The target is the protein component of ribonuclease P from Cytophagia, or possibly one domain of it. The binder is a 118-residue nanobody, numbered sequentially rather than by an antibody scheme. All structures and binding outcomes here come from computation, not experiment.

Target sequence: MNYRLPKSERLHADKLIKELFNEGSSFFLYPFKVQFIVKKDQGSGTSEVLFSVSKKKIKKAVGRNFVKRRMREAYRLNKGLIPSTAPAMCIGLIYVSSDLMEFSEIETKIIMALKKLASIVSEN

Starting nanobody: EVQLVESGGGLVQPGGSLRLSCTASGMIRSILRMGWYRQAPGNQRELAATISSDGSTNYADSVKGRFTISRDKNTVYLQMNSLKPEDTAVYYCHLKFRDPEGVQMGYWGQGTQVTVSS

A model of the two together, with the target as the first chain:
Amino acid sequence: MNYRLPKSERLHADKLIKELFNEGSSFFLYPFKVQFIVKKDQGSGTSEVLFSVSKKKIKKAVGRNFVKRRMREAYRLNKGLIPSTAPAMCIGLIYVSSDLMEFSEIETKIIMALKKLASIVSEN
Amino acid sequence: EVQLVESGGGLVQPGGSLRLSCTASGMIRSILRMGWYRQAPGNQRELAATISSDGSTNYADSVKGRFTISRDKNTVYLQMNSLKPEDTAVYYCHLKFRDPEGVQMGYWGQGTQVTVSS
């Protein structure tokens, strides 16, 4: 099981981020808004992920960094829930709660979000 | 499960007109937005026009006054007037919809070629 989260799996291209939020798909699974694009028509590669914490909900950067670190760790440990046979995706995980949730709760919800993503991409 | 059928592209002289259409069908609970994006060779896909479920429209500056977007139920139309060579592109229908489970889905058509050449 590969638990690393290398730079190639981090979403940072400005135009792809713009497409993700404007033209992509999404669902809500508290405390996350999950944005995604399936890459199947643009050539498959490594999935890429963006982590974001709502400034409206958590105003101090220390709090946002607290949550963001836990999100990255939870994703890194659980990204294998999306099968390697599934098409690659661009994923945005946006935390929209004002609570500074502990790792175990964040991990539980990340697992649920990844399972839902796996279900969605397997239906094609 | 969801299908977009695009039509209306083709070859036209500068100053001419074309009307694109795109019909959405399948497992759609509600349509949130439909629109047209275009991609010229070597360029990135860019917005041309969108129409939201409340009827509000959004146009790229490069097409304002020349293109008109409209919608009738599950079909979106793009009336393209006063076409210029720089309008040459593949035009993609884009559908934003809510599926029966409440997921907001973005879905692209296969594209239709529009060529403006003398």

The site runs from a target helix (K15, E19, N22, E23) through a loop at G24 into a strand (S25, S26, F27). Beside these lie F36 on another strand and K116 and I120 on another helix.

The nanobody's framework meets the first helix, with Q44 on target K15 and both Y37 and W108 on target E23. CDR1 reaches target N22, and CDR3 follows the loop and strand. Each mutant is compared with its parent, the best design so far.

## Mutant 1: Q104E

Q104 in CDR3 makes a backbone-to-backbone hydrogen bond with target S26. Swapping it for glutamate is predicted to improve binding, and this mutant becomes the parent. E104 keeps the same bond, while neighboring M105 now rests against target S25. The loop may sit a little differently, but no contact of the new side chain explains the gain.

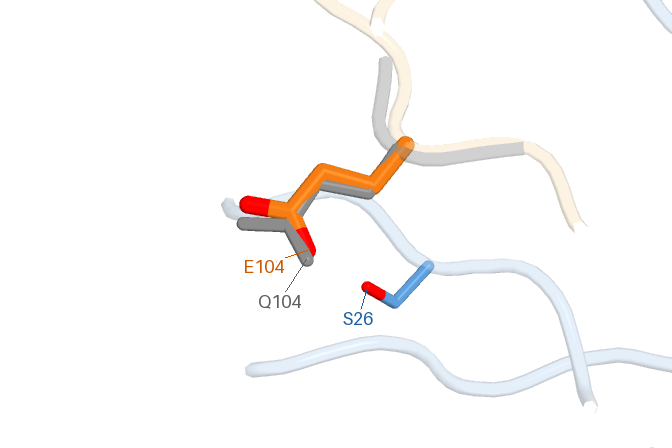
Q104E beside target S26, with the old side chain in gray, the new one in orange and target residues in blue. Only one of the repeated predictions is pictured each time, with dashes for its possible hydrogen bonds; only those that persist from model to model count as bonds in the text.

## Mutant 2: T57I, D99M, P100R

T57 in CDR2 and D99 and P100 in CDR3 have no steady contact with the target. Together the swaps are predicted to improve binding, and all three are carried forward.

R100 forms a salt bridge with target E123, M99 grazes target I120, E123 and N124, and I57 stays clear. M105 picks up target I120 and W108 target E19, while V103 leaves target F36. Trading an acid for a base near E123 plausibly helps, though the swaps are not separated here.

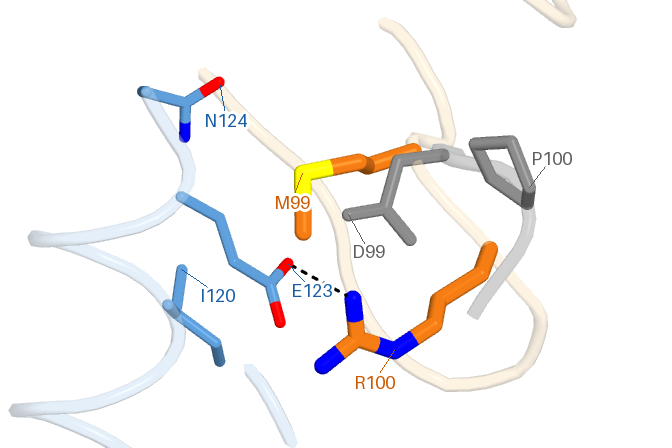
D99M and P100R with target I120, E123 and N124.

## Mutant 3: R98E

R98 in CDR3 makes no lasting target contact. With glutamate here, predicted binding is greatly impaired, and the parent stays. The mutant has no reliable docked structure, and the contacts do not explain why. Charge reversal may disturb this version of the loop.

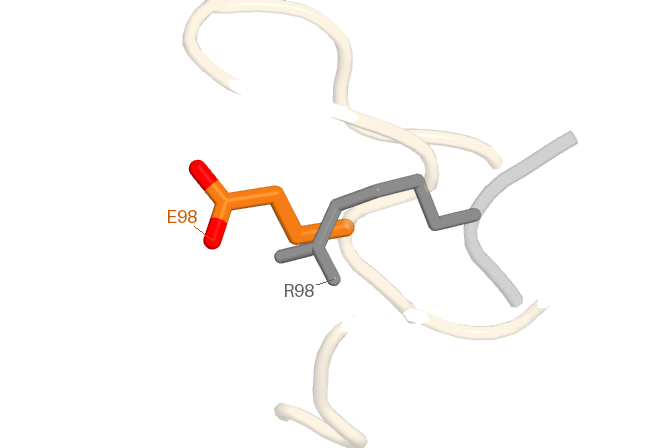
R98E, with no target residue close enough to be drawn.

## Mutant 4: R33T, G102N, V103I, E104T

R33 in CDR1 hydrogen-bonds to the backbone of target N22. In CDR3, G102 brushes target S26, F27 and F28, V103 packs against target I120, and E104 pairs with the backbone of target S26. The combination is predicted to impair binding and is dropped.

N102 hydrogen-bonds to the target F28 backbone, I103 touches target F27, K116 and I120, and T104 keeps the S26 bond. However, the short T33 loses its contact, and K96 trades its bond to the target G24 backbone for packing on target E23. The lost bonds may outweigh the additions, but no single swap can be blamed.

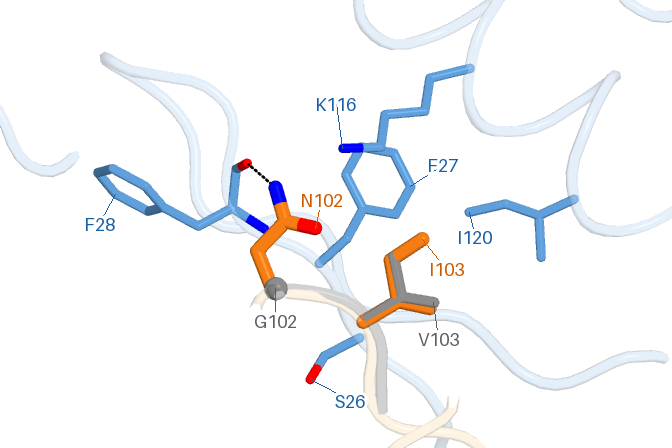
V103I and G102N with target S26, F27, F28, K116 and I120.

## Mutant 5: E104R

This swap reverses the charge of E104, whose backbone bonds to target S26. Predicted binding is essentially unchanged, so the parent keeps glutamate. R104 makes the same bond, which suggests that negative charge is not what matters here.

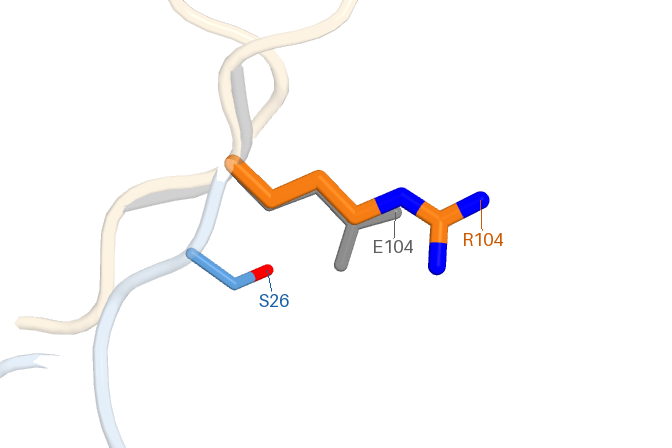
E104R beside target S26.

## Mutant 6: E104L

Hydrophobic leucine replaces E104, again at the backbone pairing with target S26. The swap is predicted to leave binding about the same and is not kept. The bond persists, and a main-chain contact probably explains why acidic, basic and nonpolar side chains fare alike. Why glutamate outdoes the original glutamine remains unclear.

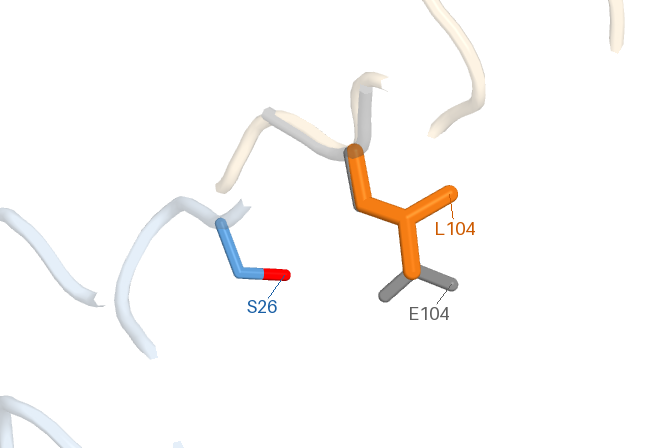
E104L beside target S26.

## Mutant 7: G106R

G106 in CDR3 hydrogen-bonds through its backbone to target S25. Arginine is predicted to impair binding severely and is discarded. No dependable complex emerges. Glycine likely lets the chain lie close to the target, leaving little room for a side chain.

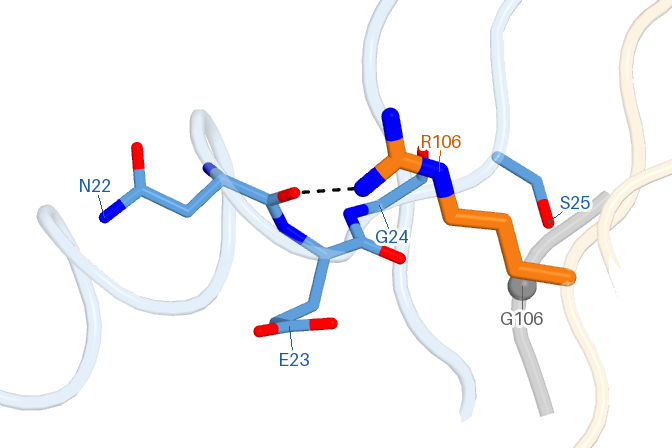
G106R with target N22, E23, G24 and S25.

## Mutant 8: G102Y

G102 makes only glancing contact with target S26, F27 and F28. Tyrosine here is predicted to impair binding, so glycine stays. Y102 packs against target F28 and pairs with its backbone, and these added contacts do not explain the decline. Since mutant 4 also replaces this glycine and falls behind, the loop may need its flexibility.

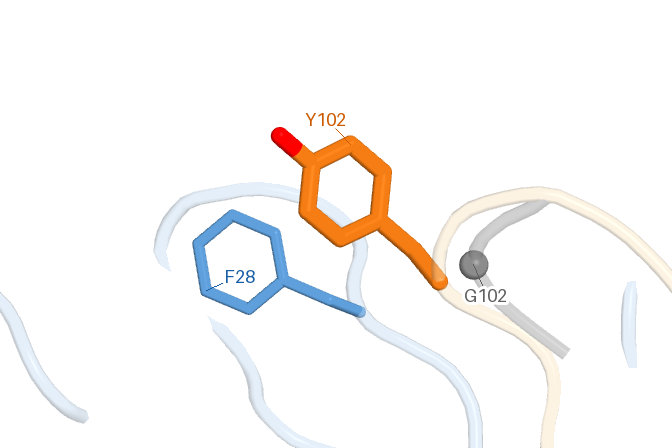
G102Y beside target F28.

## Mutant 9: R100Y

R100 holds the salt bridge to target E123. The swap to tyrosine is predicted to impair binding sharply, and the parent stands. Y100 merely skims target I120, and its neutral ring cannot replace the charge pair. This suggests that arginine contributes to the gain in mutant 2.

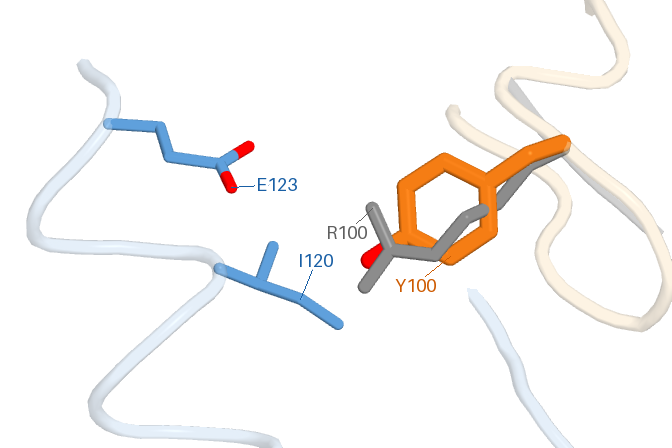
R100Y with target I120 and E123.

## Mutant 10: K96Y, R100K, E104N, M105W

In the parent's CDR3, K96 bonds to the target G24 backbone, R100 pairs with target E123, and E104 bonds to target S26. M105 lies against target S25, F36 and I120. These swaps are predicted to impair binding heavily, and none is retained.

The mutant cannot be placed on the target with confidence. Tyrosine lacks lysine's flexible amine, and tryptophan may crowd the space methionine fills, but their effects cannot be separated from the other swaps.

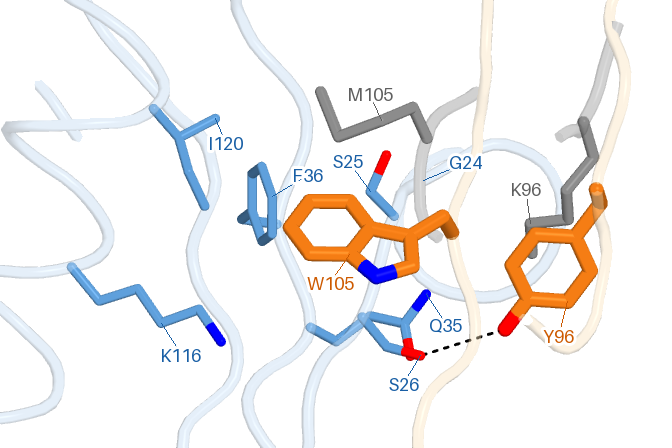
M105W and K96Y with target residues including G24, S25, F36 and I120.

## Mutant 11: H94G, K96Q, M105S

H94 in CDR3 packs against target E23 and hydrogen-bonds to its backbone. K96 bonds to target G24, and M105 covers target S25, F36 and I120. Predicted binding is far weaker with these swaps, so the parent remains. No trustworthy pose is found. Removing a ring, a charge and a hydrophobic side chain at once probably strips away too much of the interface.

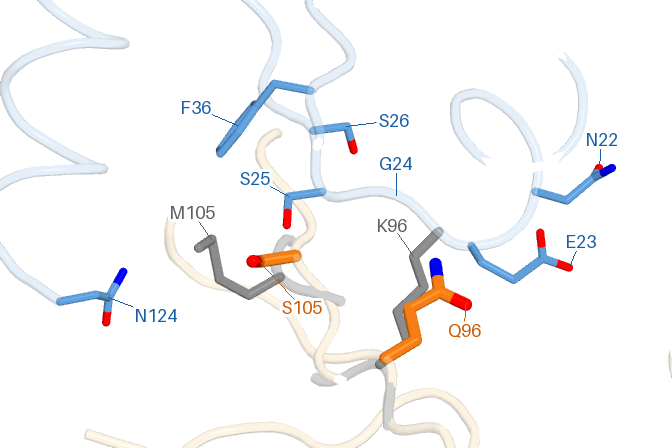
M105S and K96Q laid onto the parent's pose, with target residues including E23, G24, S25 and F36.

## Mutant 12: H94L

Here H94 alone changes, the residue that both packs on and bonds to target E23. Leucine is predicted to impair binding greatly and is not adopted.

L94 still touches E23, but its side chain cannot hydrogen-bond, and W108 loses its packing there. New salt bridges, from R33 to target E23 and from framework E46 to target K15, do not compensate. Histidine's bond to the backbone appears to be an anchor.

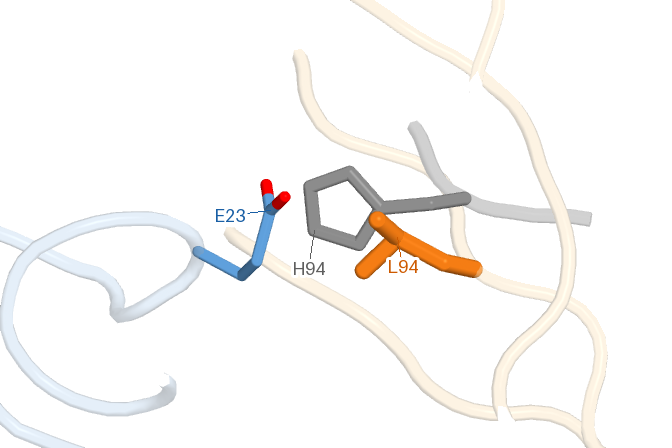
H94L beside target E23.

## Mutant 13: S30G, F97A, R98E, E101G

S30 in CDR1 and F97, R98 and E101 in CDR3 all lack steady target contacts. The set is predicted to improve binding, and it becomes the new parent.

The backbone of G101 hydrogen-bonds to target K116, the other three stay off the target, and W108 loses its packing on target E19. Smaller residues may let the loop settle closer, though no swap is isolated. R98E, so costly alone, is tolerated here, perhaps because removing E101 offsets the added negative charge.

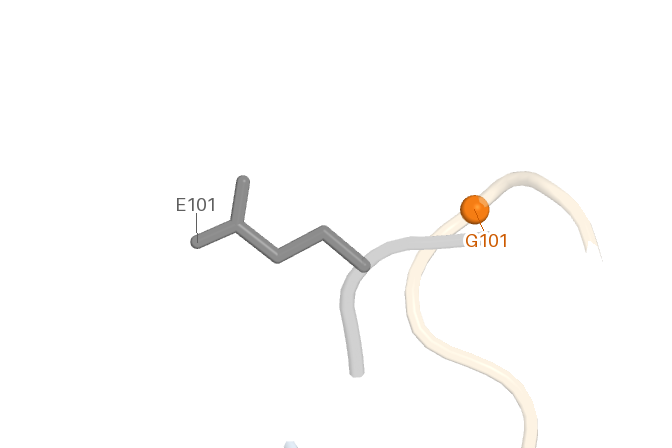
E101G, with the old binder laid onto the new pose and no target residue close enough to be drawn.

## Mutant 14: R33K, V103T, G106A

R33 bonds to the target N22 backbone, V103 packs against target I120, and the G106 backbone bonds to target S25. These conservative swaps are predicted to impair binding by a wide margin, and the parent stays.

K33 only brushes N22. T103 leaves I120 to touch target F27 and bond to target K116. A106 keeps the S25 bond and presses on target G24, while E104 gains a bond to target S26. The lost bond, the lost hydrophobic contact or crowding from alanine could each be responsible.

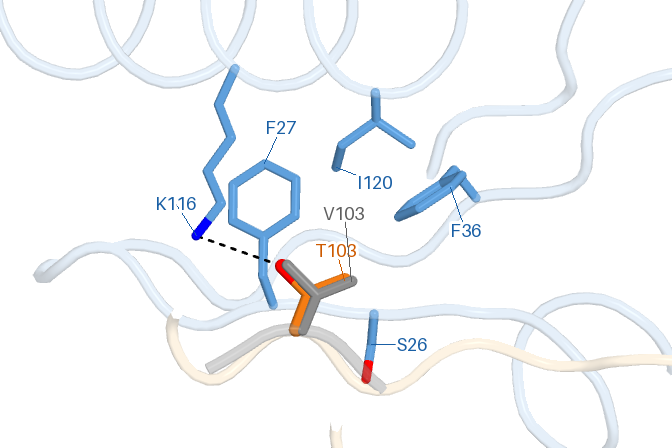
V103T with target S26, F27, F36, K116 and I120.

## Mutant 15: V103L, E104N, M105D

V103 sits on target I120, E104 pairs with target S26, and M105 rests on target S25 and F36. The mutant is predicted to impair binding drastically and is set aside. It yields no credible docked structure. A charged aspartate against F36 is a plausible cause, though the other swaps may contribute.

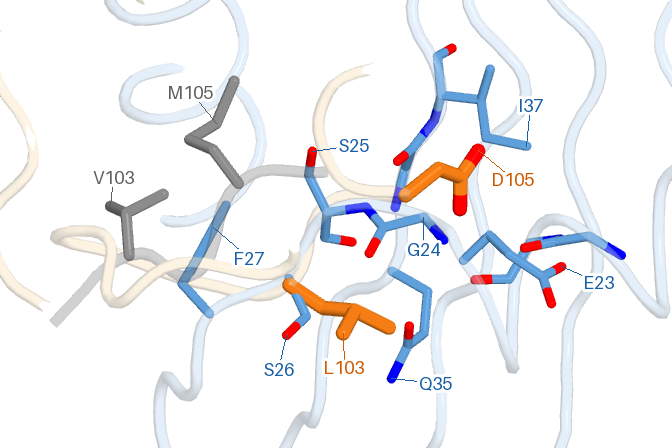
V103L and M105D laid onto the parent's pose, with target residues including S25, S26, F27 and F36.

## The resulting design

Mutant 13 is the best overall, carrying S30G, T57I, F97A, R98E, D99M, P100R, E101G and Q104E. It is predicted to bind far better than the starting nanobody, with a confidently modelled interface.

Final nanobody: EVQLVESGGGLVQPGGSLRLSCTASGMIRGILRMGWYRQAPGNQRELAATISSDGSINYADSVKGRFTISRDKNTVYLQMNSLKPEDTAVYYCHLKAEMRGGVEMGYWGQGTQVTVSS

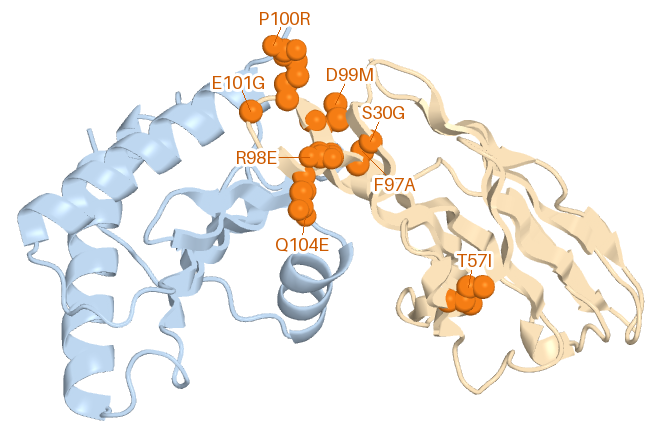
The final complex, with the target in pale blue, the binder in pale orange and side chains that differ from the start as orange spheres.

## What this target wants

The predictions favor a binder that hydrogen-bonds to the target's exposed backbone, with R33 at N22, H94 at E23 and K96 at G24. Framework Y37 and W108 flank target E23, W108 also bonds to target E19, and Q44 rests on target K15.

Along the target strand, binder positions 104 and 106 bond through their main chain to S26 and S25. Position 104 accepts glutamate, arginine or leucine, while 106 appears to need glycine. Moderately sized hydrophobic side chains, V103 and M105, suit target I120 and F36. Glycine is favored at binder position 102, and G101 reaches target K116. Arginine is preferred to tyrosine at 100, although its salt bridge to target E123 is not among the final model's steady contacts.

The predictions argue against bulk at 102 or 106, leucine at 94, and R98E on its own. Replacing R33, K96, V103 or M105 also looks risky, though those swaps appear only in combinations. Extra contacts do not by themselves mean better predicted binding, especially when a bond to the target backbone is lost.